The starting design is a 124-residue nanobody set against an SH3b domain-containing protein from Methylobacterium.

Target: MRFRLILALALTAVPAFAETGAFRVDGLRRGDGLSIRETPDASAPVLGQAPEGARLSGFGCTNETPSGLTWCRVKAGPILGWARRRYLAPD

Starting design: QVQLQESGGGLVQAGGSLRLSCAASGRTDSIYDMGWFRQAPGKEREFVAAISWSGGSTYDADSVKGRFAISRDNAKNTVYLQMNSLKPEDTAVYYCAAEGPDSDYGGALGYSYWGQGTQVTVSS

All structures and binding outcomes here are computed, not measured. Numbering is sequential along each chain and follows no antibody scheme.

In the binder's CDR1, Tyr32 rests on target Arg86 and Asp33 hydrogen-bonds to target Thr70. Binder Phe47, Ala50, Tyr59 and Tyr111 line the target loop spanning Asn63 to Leu69. In CDR3, Glu99 and Asp102 form salt bridges with target Arg84 and Arg29, respectively, while Pro101 makes a backbone hydrogen bond to target Tyr87. This is our first working design, and only an improved mutant replaces it.

## Mutant 1

Q: Binder Tyr59 lies against target Asn63 and Glu64. In CDR3, Ser103 grazes target Arg84 and Tyr87, and Leu109 grazes target Ser67 and Leu69. How would p.Tyr59Asn + p.Ser103Asp + p.Leu109Ser change the interaction?

A: It is predicted to strengthen greatly, and all three mutations are kept. Asn59 hydrogen-bonds to the backbone of target Asn63, while the other two remain peripheral. A compact amide may suit this loop, though no mutation can be credited alone.

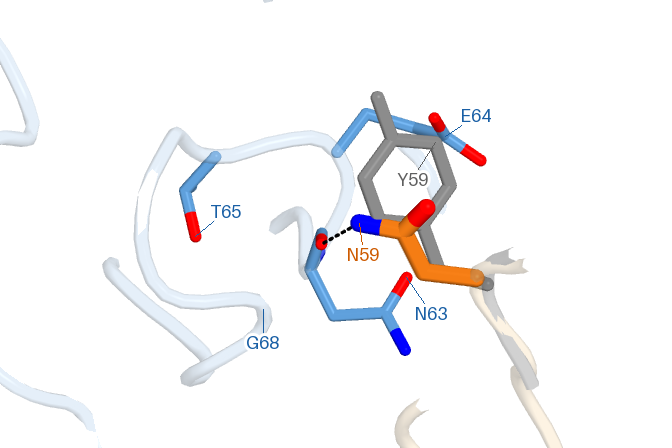
Here p.Tyr59Asn sits by target Asn63, Glu64 and Thr65, with the old side chain gray, the new orange and target residues blue. The close-ups each come from a single predicted structure, whose polar contacts are dashed; some don't hold up in repeat predictions, and the text doesn't count them.

## Mutant 2

Q: Gly55 in CDR2 has no steady target contact. Were the binder to carry p.Gly55Ser, how would it fare?

A: Likely better than the working design, so we keep it. Ser55 only brushes target Glu19, but binder Ser54 now hydrogen-bonds to that glutamate and meets target Arg85, and binder Ser52 bonds to target Thr70. Replacing flexible glycine may settle the loop.

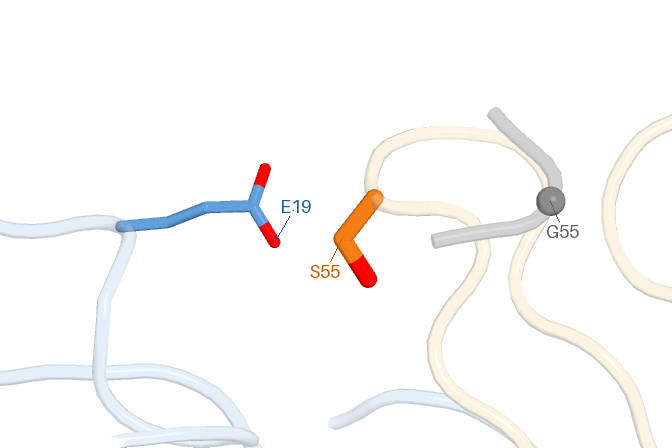
Target Glu19 is shown with p.Gly55Ser, the old binder laid onto the new pose.

## Mutant 3

Q: Binder Ser52 hydrogen-bonds to target Thr70, binder Thr58 skims target Asn63, and binder Asp104 has no steady partner. After p.Ser52Gln + p.Thr58Gln + p.Asp104Trp, how well does it bind?

A: Far less well, the prediction says. No reliable pose emerges, so contacts cannot explain the loss.

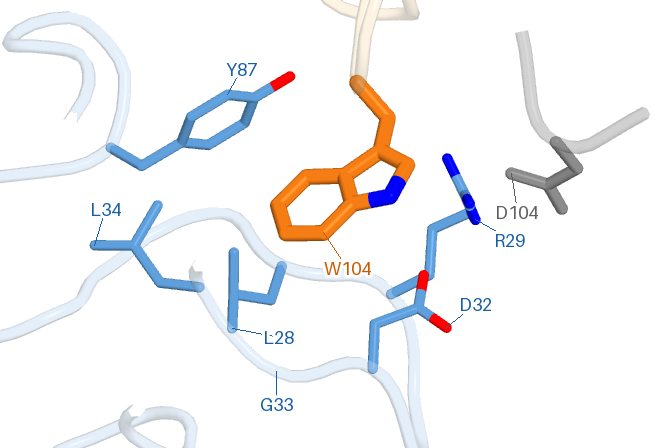
Overlaid on the earlier pose, p.Asp104Trp appears near target Arg29, Asp32 and Tyr87.

## Mutant 4

Q: The binder's Ser57 backbone bonds to target Asn63. Its Pro101 grazes target Arg86, and its Gly110 grazes target Leu69 and Arg84. What verdict would you give p.Ser57Tyr + p.Pro101Ala + p.Gly110Asn?

A: Unfavourable; predicted binding falls sharply. Tyr57 keeps its bond and reaches target Ala16, the Ala101 backbone bonds to target Arg86, and Asn110 meets target Leu69. Yet binder Asp102 loses a hydrogen bond to target Tyr87, perhaps because replacing proline and glycine reshapes CDR3.

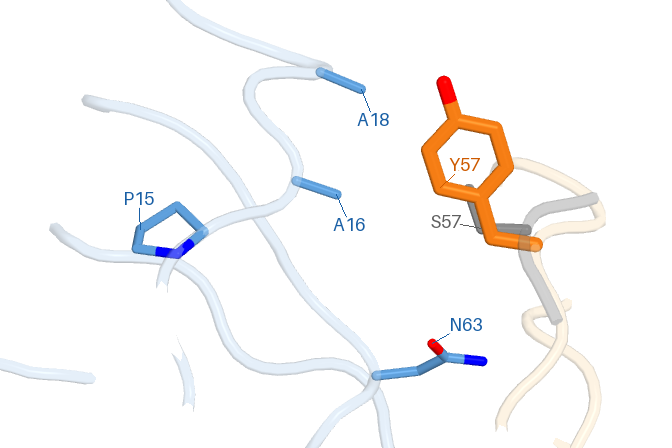
Target Pro15, Ala16, Ala18 and Asn63 are drawn around p.Ser57Tyr.

## Mutant 5

Q: Binder Asp33, Ser54 and Asn59 hydrogen-bond to target Thr70, Glu19 and Asn63, respectively. A basic question: what does p.Asp33Glu + p.Ser54Tyr + p.Asn59Ser do to affinity?

A: It greatly reduces predicted affinity, and the binder cannot be placed with confidence. Those bonds may need side chains of just the right length.

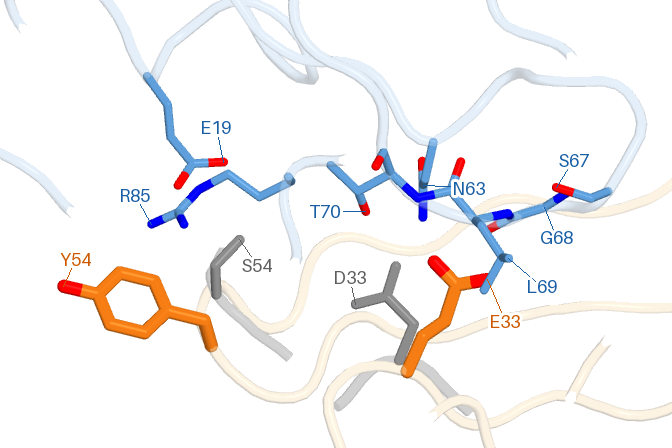
On the earlier pose, p.Asp33Glu + p.Ser54Tyr is shown with target Glu19, Thr70 and Arg85.

## Mutant 6

Q: Binder Gly110 lightly touches target Leu69 and Arg84. How would p.Gly110Leu change the interaction?

A: It is expected to weaken it. Leucine packs against target Ala42, Leu69 and Arg84, so added contact is no guarantee of improvement. Glycine's small size or backbone freedom may matter more.

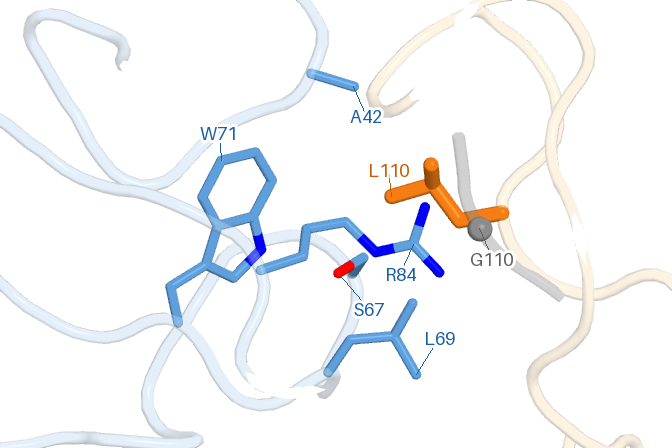
Target Ala42, Leu69 and Arg84 are drawn around p.Gly110Leu.

## Mutant 7

Q: Binder Ile51 and Thr58 skim target Asn63. Binder Tyr111 lies on target Ser67 and Leu69, bonding to the serine's backbone. How would a binder carrying p.Ile51Pro + p.Thr58Ile + p.Tyr111Leu fare?

A: Likely far worse than the working design, with no trustworthy pose. Leucine lacks tyrosine's hydroxyl and proline may distort the base of CDR2, but their effects cannot be separated.

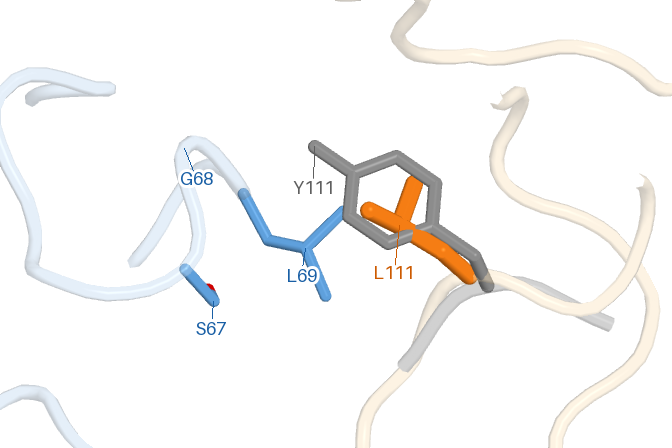
Target Ser67, Gly68 and Leu69 accompany p.Tyr111Leu.

## Mutant 8

Q: Binder Tyr32 rests on target Arg86, binder Gly100 grazes target Arg86 and Tyr87, and binder Ala108 has no steady contact. After p.Tyr32Asn + p.Gly100Val + p.Ala108Phe, how well does it bind?

A: Much less well, by prediction. Its placement is uncertain, so crowding in CDR3 is only a guess.

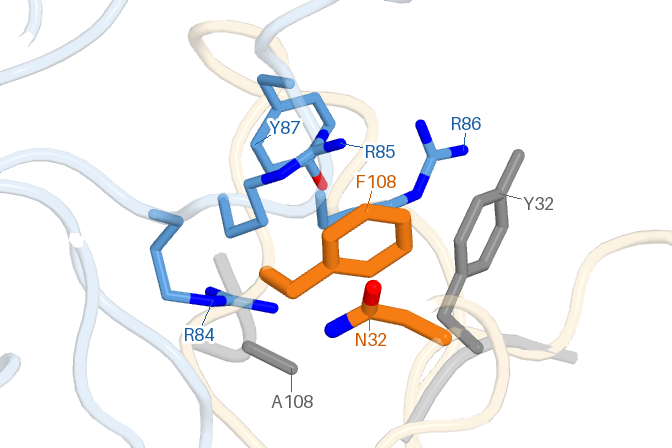
Overlaid on the earlier pose, p.Tyr32Asn + p.Ala108Phe appears with target Arg84 through Tyr87.

## Mutant 9

Q: Binder Asp102 currently forms a salt bridge with target Arg84 and a hydrogen bond with target Tyr87. What is your verdict on p.Asp102His?

A: Neutral; predicted binding is about flat, and the working design stands. His102 has no steady contact, but binder Asp103 takes over both interactions. The neighbouring carboxylate apparently compensates.

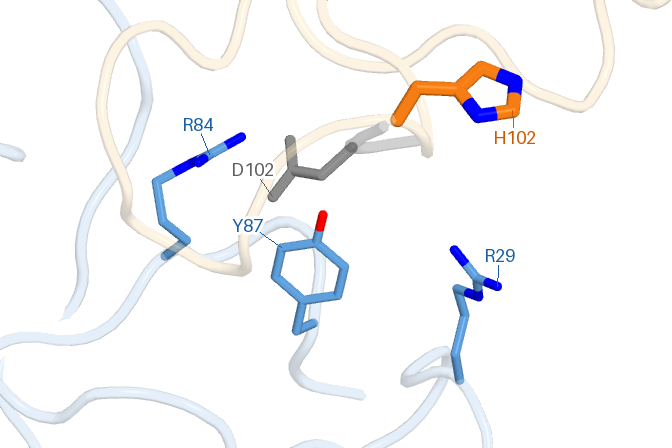
Target Arg29, Arg84 and Tyr87 are shown with p.Asp102His.

## Mutant 10

Q: Binder Tyr32 still rests on target Arg86, and binder Ala108 still lacks a partner. What does p.Tyr32Asp + p.Ala108Asp do to affinity?

A: It raises predicted affinity, and both mutations are kept. Binder Asp32 forms a salt bridge with target Arg86, which also gains backbone bonds from binder Ser30 and Gly100 and packing from binder Pro101. Asp108 merely brushes target Ala42. Charge pairing is a plausible cause, although neither mutation is tested alone.

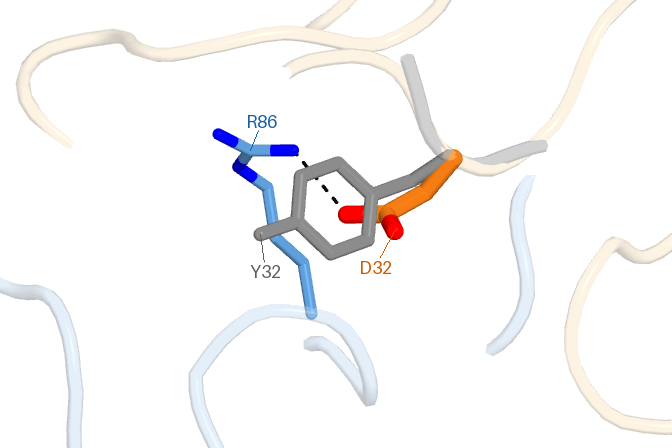
Target Arg86 is drawn beside p.Tyr32Asp.

## Mutant 11

Q: The binder's Ser30 backbone bonds to target Arg86, its Asp33 bonds to target Thr70, and its Ser109 skims target Ser67 and Leu69. How would p.Ser30Tyr + p.Asp33His + p.Ser109Tyr change the interaction?

A: It would weaken greatly in the model. Tyr30 and His33 retain those bonds, but the pose shifts. Despite new backbone bonds elsewhere, binder Asp32 loses target Arg86 and binder Ser52 loses its bond to target Thr70. Added bulk may displace the binder.

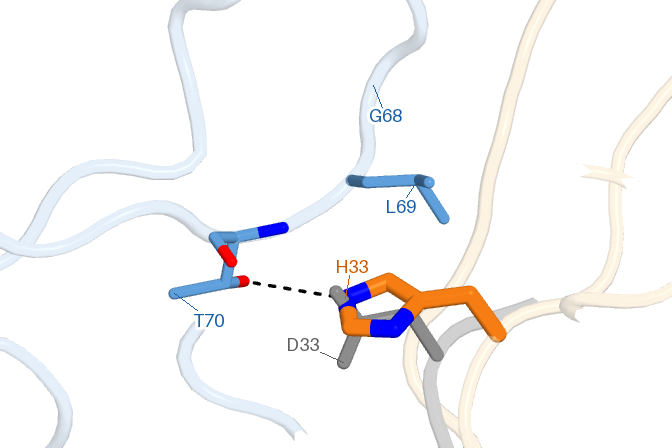
Target Gly68, Leu69 and Thr70 accompany p.Asp33His.

## Mutant 12

Q: Binder Asp103 grazes target Arg29 and Asp32, and binder Ser109 grazes target Ser67 and Leu69. Were the binder to carry p.Asp103Phe + p.Ser109Ile, how would it fare?

A: Likely far worse. Phe103 settles against target Leu28 and Asp32, binder Tyr105 loses contact with that aspartate, and Ile109 stays peripheral. These edge positions may prefer polar side chains.

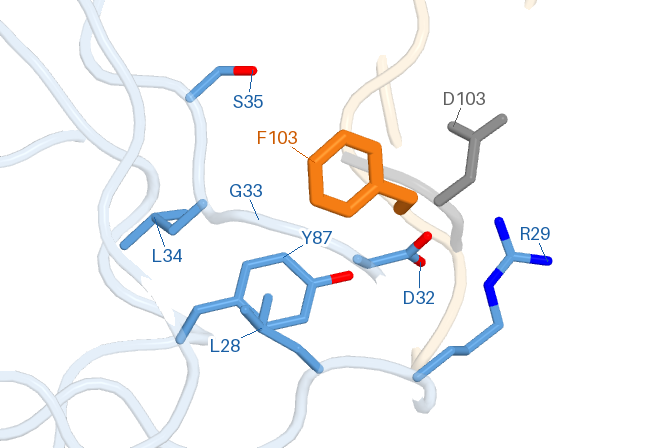
Target Leu28, Arg29 and Asp32 are drawn around p.Asp103Phe.

## Mutant 13

Q: Binder Ile51 brushes target Asn63, and binder Gly110 brushes target Leu69 and Arg84. After p.Ile51Lys + p.Gly110Tyr, how well does it bind?

A: Predicted binding is far poorer, without a dependable pose. This fits a preference for glycine at 110, though lysine could also disturb the binder's fold.

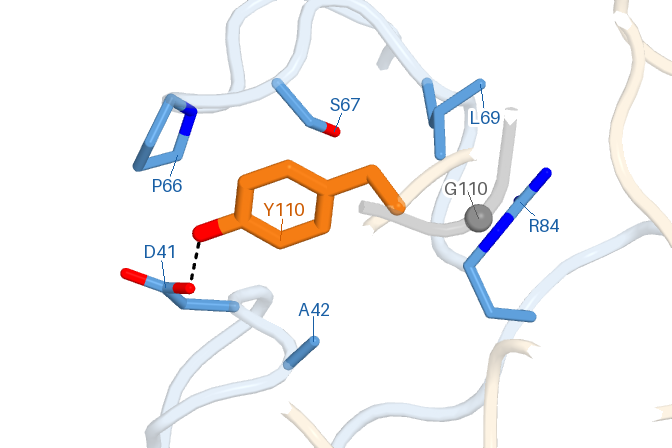
Target Ala42, Ser67, Leu69 and Arg84 are shown with p.Gly110Tyr.

## Mutant 14

Q: The binder holds target Arg86 through its Ser30 backbone and Asp32 carboxylate. What verdict would you give p.Ser30Thr + p.Asp32Leu?

A: Unfavourable; computed binding drops steeply. Leu32 still lies against the arginine, but the salt bridge and the backbone bond are gone. Packing alone seems a poor substitute.

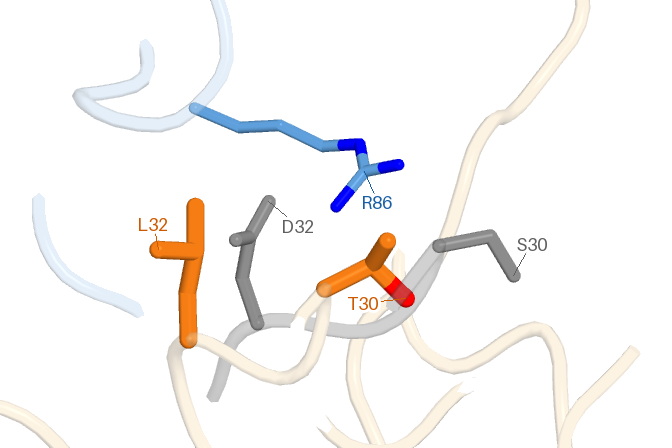
Target Arg86 is drawn with p.Ser30Thr + p.Asp32Leu.

## Mutant 15

Q: Binder Glu99 forms a salt bridge with target Arg84 and lies against target Leu69 and Arg86. Put simply, what does p.Glu99Asn do to affinity?

A: It sharply reduces predicted affinity. The shorter, neutral Asn99 hardly reaches those partners. Binder Ser30, Asp32 and Ser52 also lose their polar links, although binder Asp33 gains packing against target Thr70. Glu99 probably anchors the wider interface.

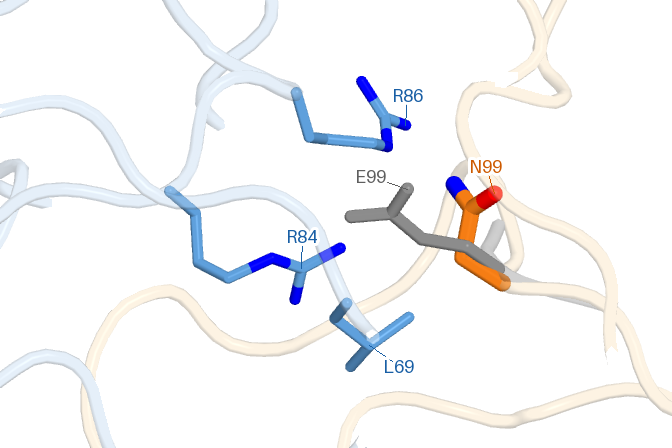
Target Leu69, Arg84 and Arg86 accompany p.Glu99Asn.

## Mutant 16

Q: Binder Asp103 skims target Arg29 and Asp32, while binder Ser109 and Gly110 skim the patch around target Leu69. How would p.Asp103Ser + p.Ser109Gln + p.Gly110Trp change the interaction?

A: It is predicted to weaken greatly. Binder Gln109, Trp110 and Tyr105 pack against target Arg84, Ser67 and Arg29, respectively, while Ser103 has no steady contact. The new packing may not repay the loss of an acid and a glycine.

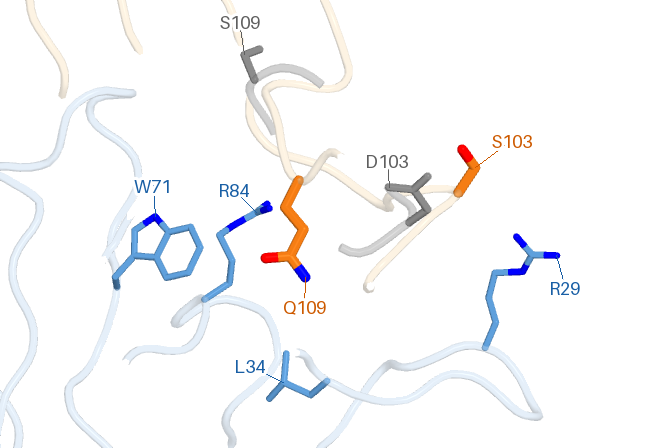
With the old binder laid onto the new pose, p.Asp103Ser + p.Ser109Gln appears by target Arg29, Leu34, Trp71 and Arg84.

## Mutant 17

Q: Binder Asp33 bonds to target Thr70, and binder Ala50 sits on target Gly68. Binder Asp104 now bonds to the backbone of target Ser35 and lies against target Tyr87. How would a binder carrying p.Asp33Lys + p.Ala50Gly + p.Asp104Trp fare?

A: Likely far worse, and no convincing pose is found. Removing two acids and adding a positive charge plausibly clashes with this arginine-rich site.

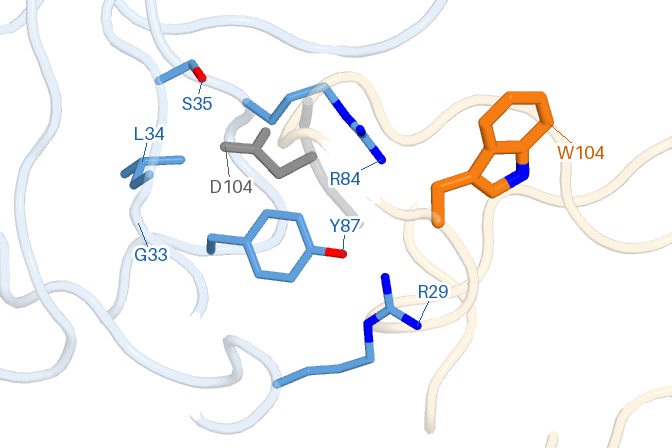
Overlaid on the earlier pose, p.Asp104Trp is shown with target Ser35, Arg84 and Tyr87.

## What the target wants

The best design is mutant 10, predicted to bind far better than the start. It carries p.Tyr32Asp + p.Gly55Ser + p.Tyr59Asn + p.Ser103Asp + p.Ala108Asp + p.Leu109Ser.

Final design: QVQLQESGGGLVQAGGSLRLSCAASGRTDSIDDMGWFRQAPGKEREFVAAISWSSGSTNDADSVKGRFAISRDNAKNTVYLQMNSLKPEDTAVYYCAAEGPDDDYGGDSGYSYWGQGTQVTVSS

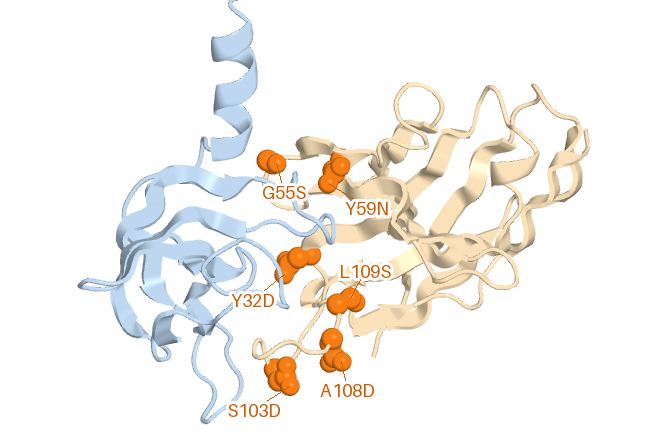
The final complex shows the target pale blue, the binder pale orange and side chains that differ from the start as orange spheres.

The predictions favour acids facing the target's arginines: binder Asp32 against target Arg86, and binder Glu99 and Asp102 against target Arg84. The evidence is cleanest for Glu99, whereas Asp102 appears replaceable when binder Asp103 can step in.

They also favour short hydrogen-bonding residues: binder Asp33 and Ser52 at target Thr70, binder Ser54 at target Glu19, binder Ser57 and Asn59 at target Asn63, and binder Asp104 at target Ser35. Binder Ser55 seems to help indirectly. Binder Phe47, Ala50 and Tyr111 supply aromatic and small nonpolar surfaces over target Ser67 to Leu69.

The predictions discourage replacing binder Gly110 or giving up the salt bridges. Bulky additions at the edges repeatedly accompany losses, though mostly in combined mutants that leave individual blame uncertain.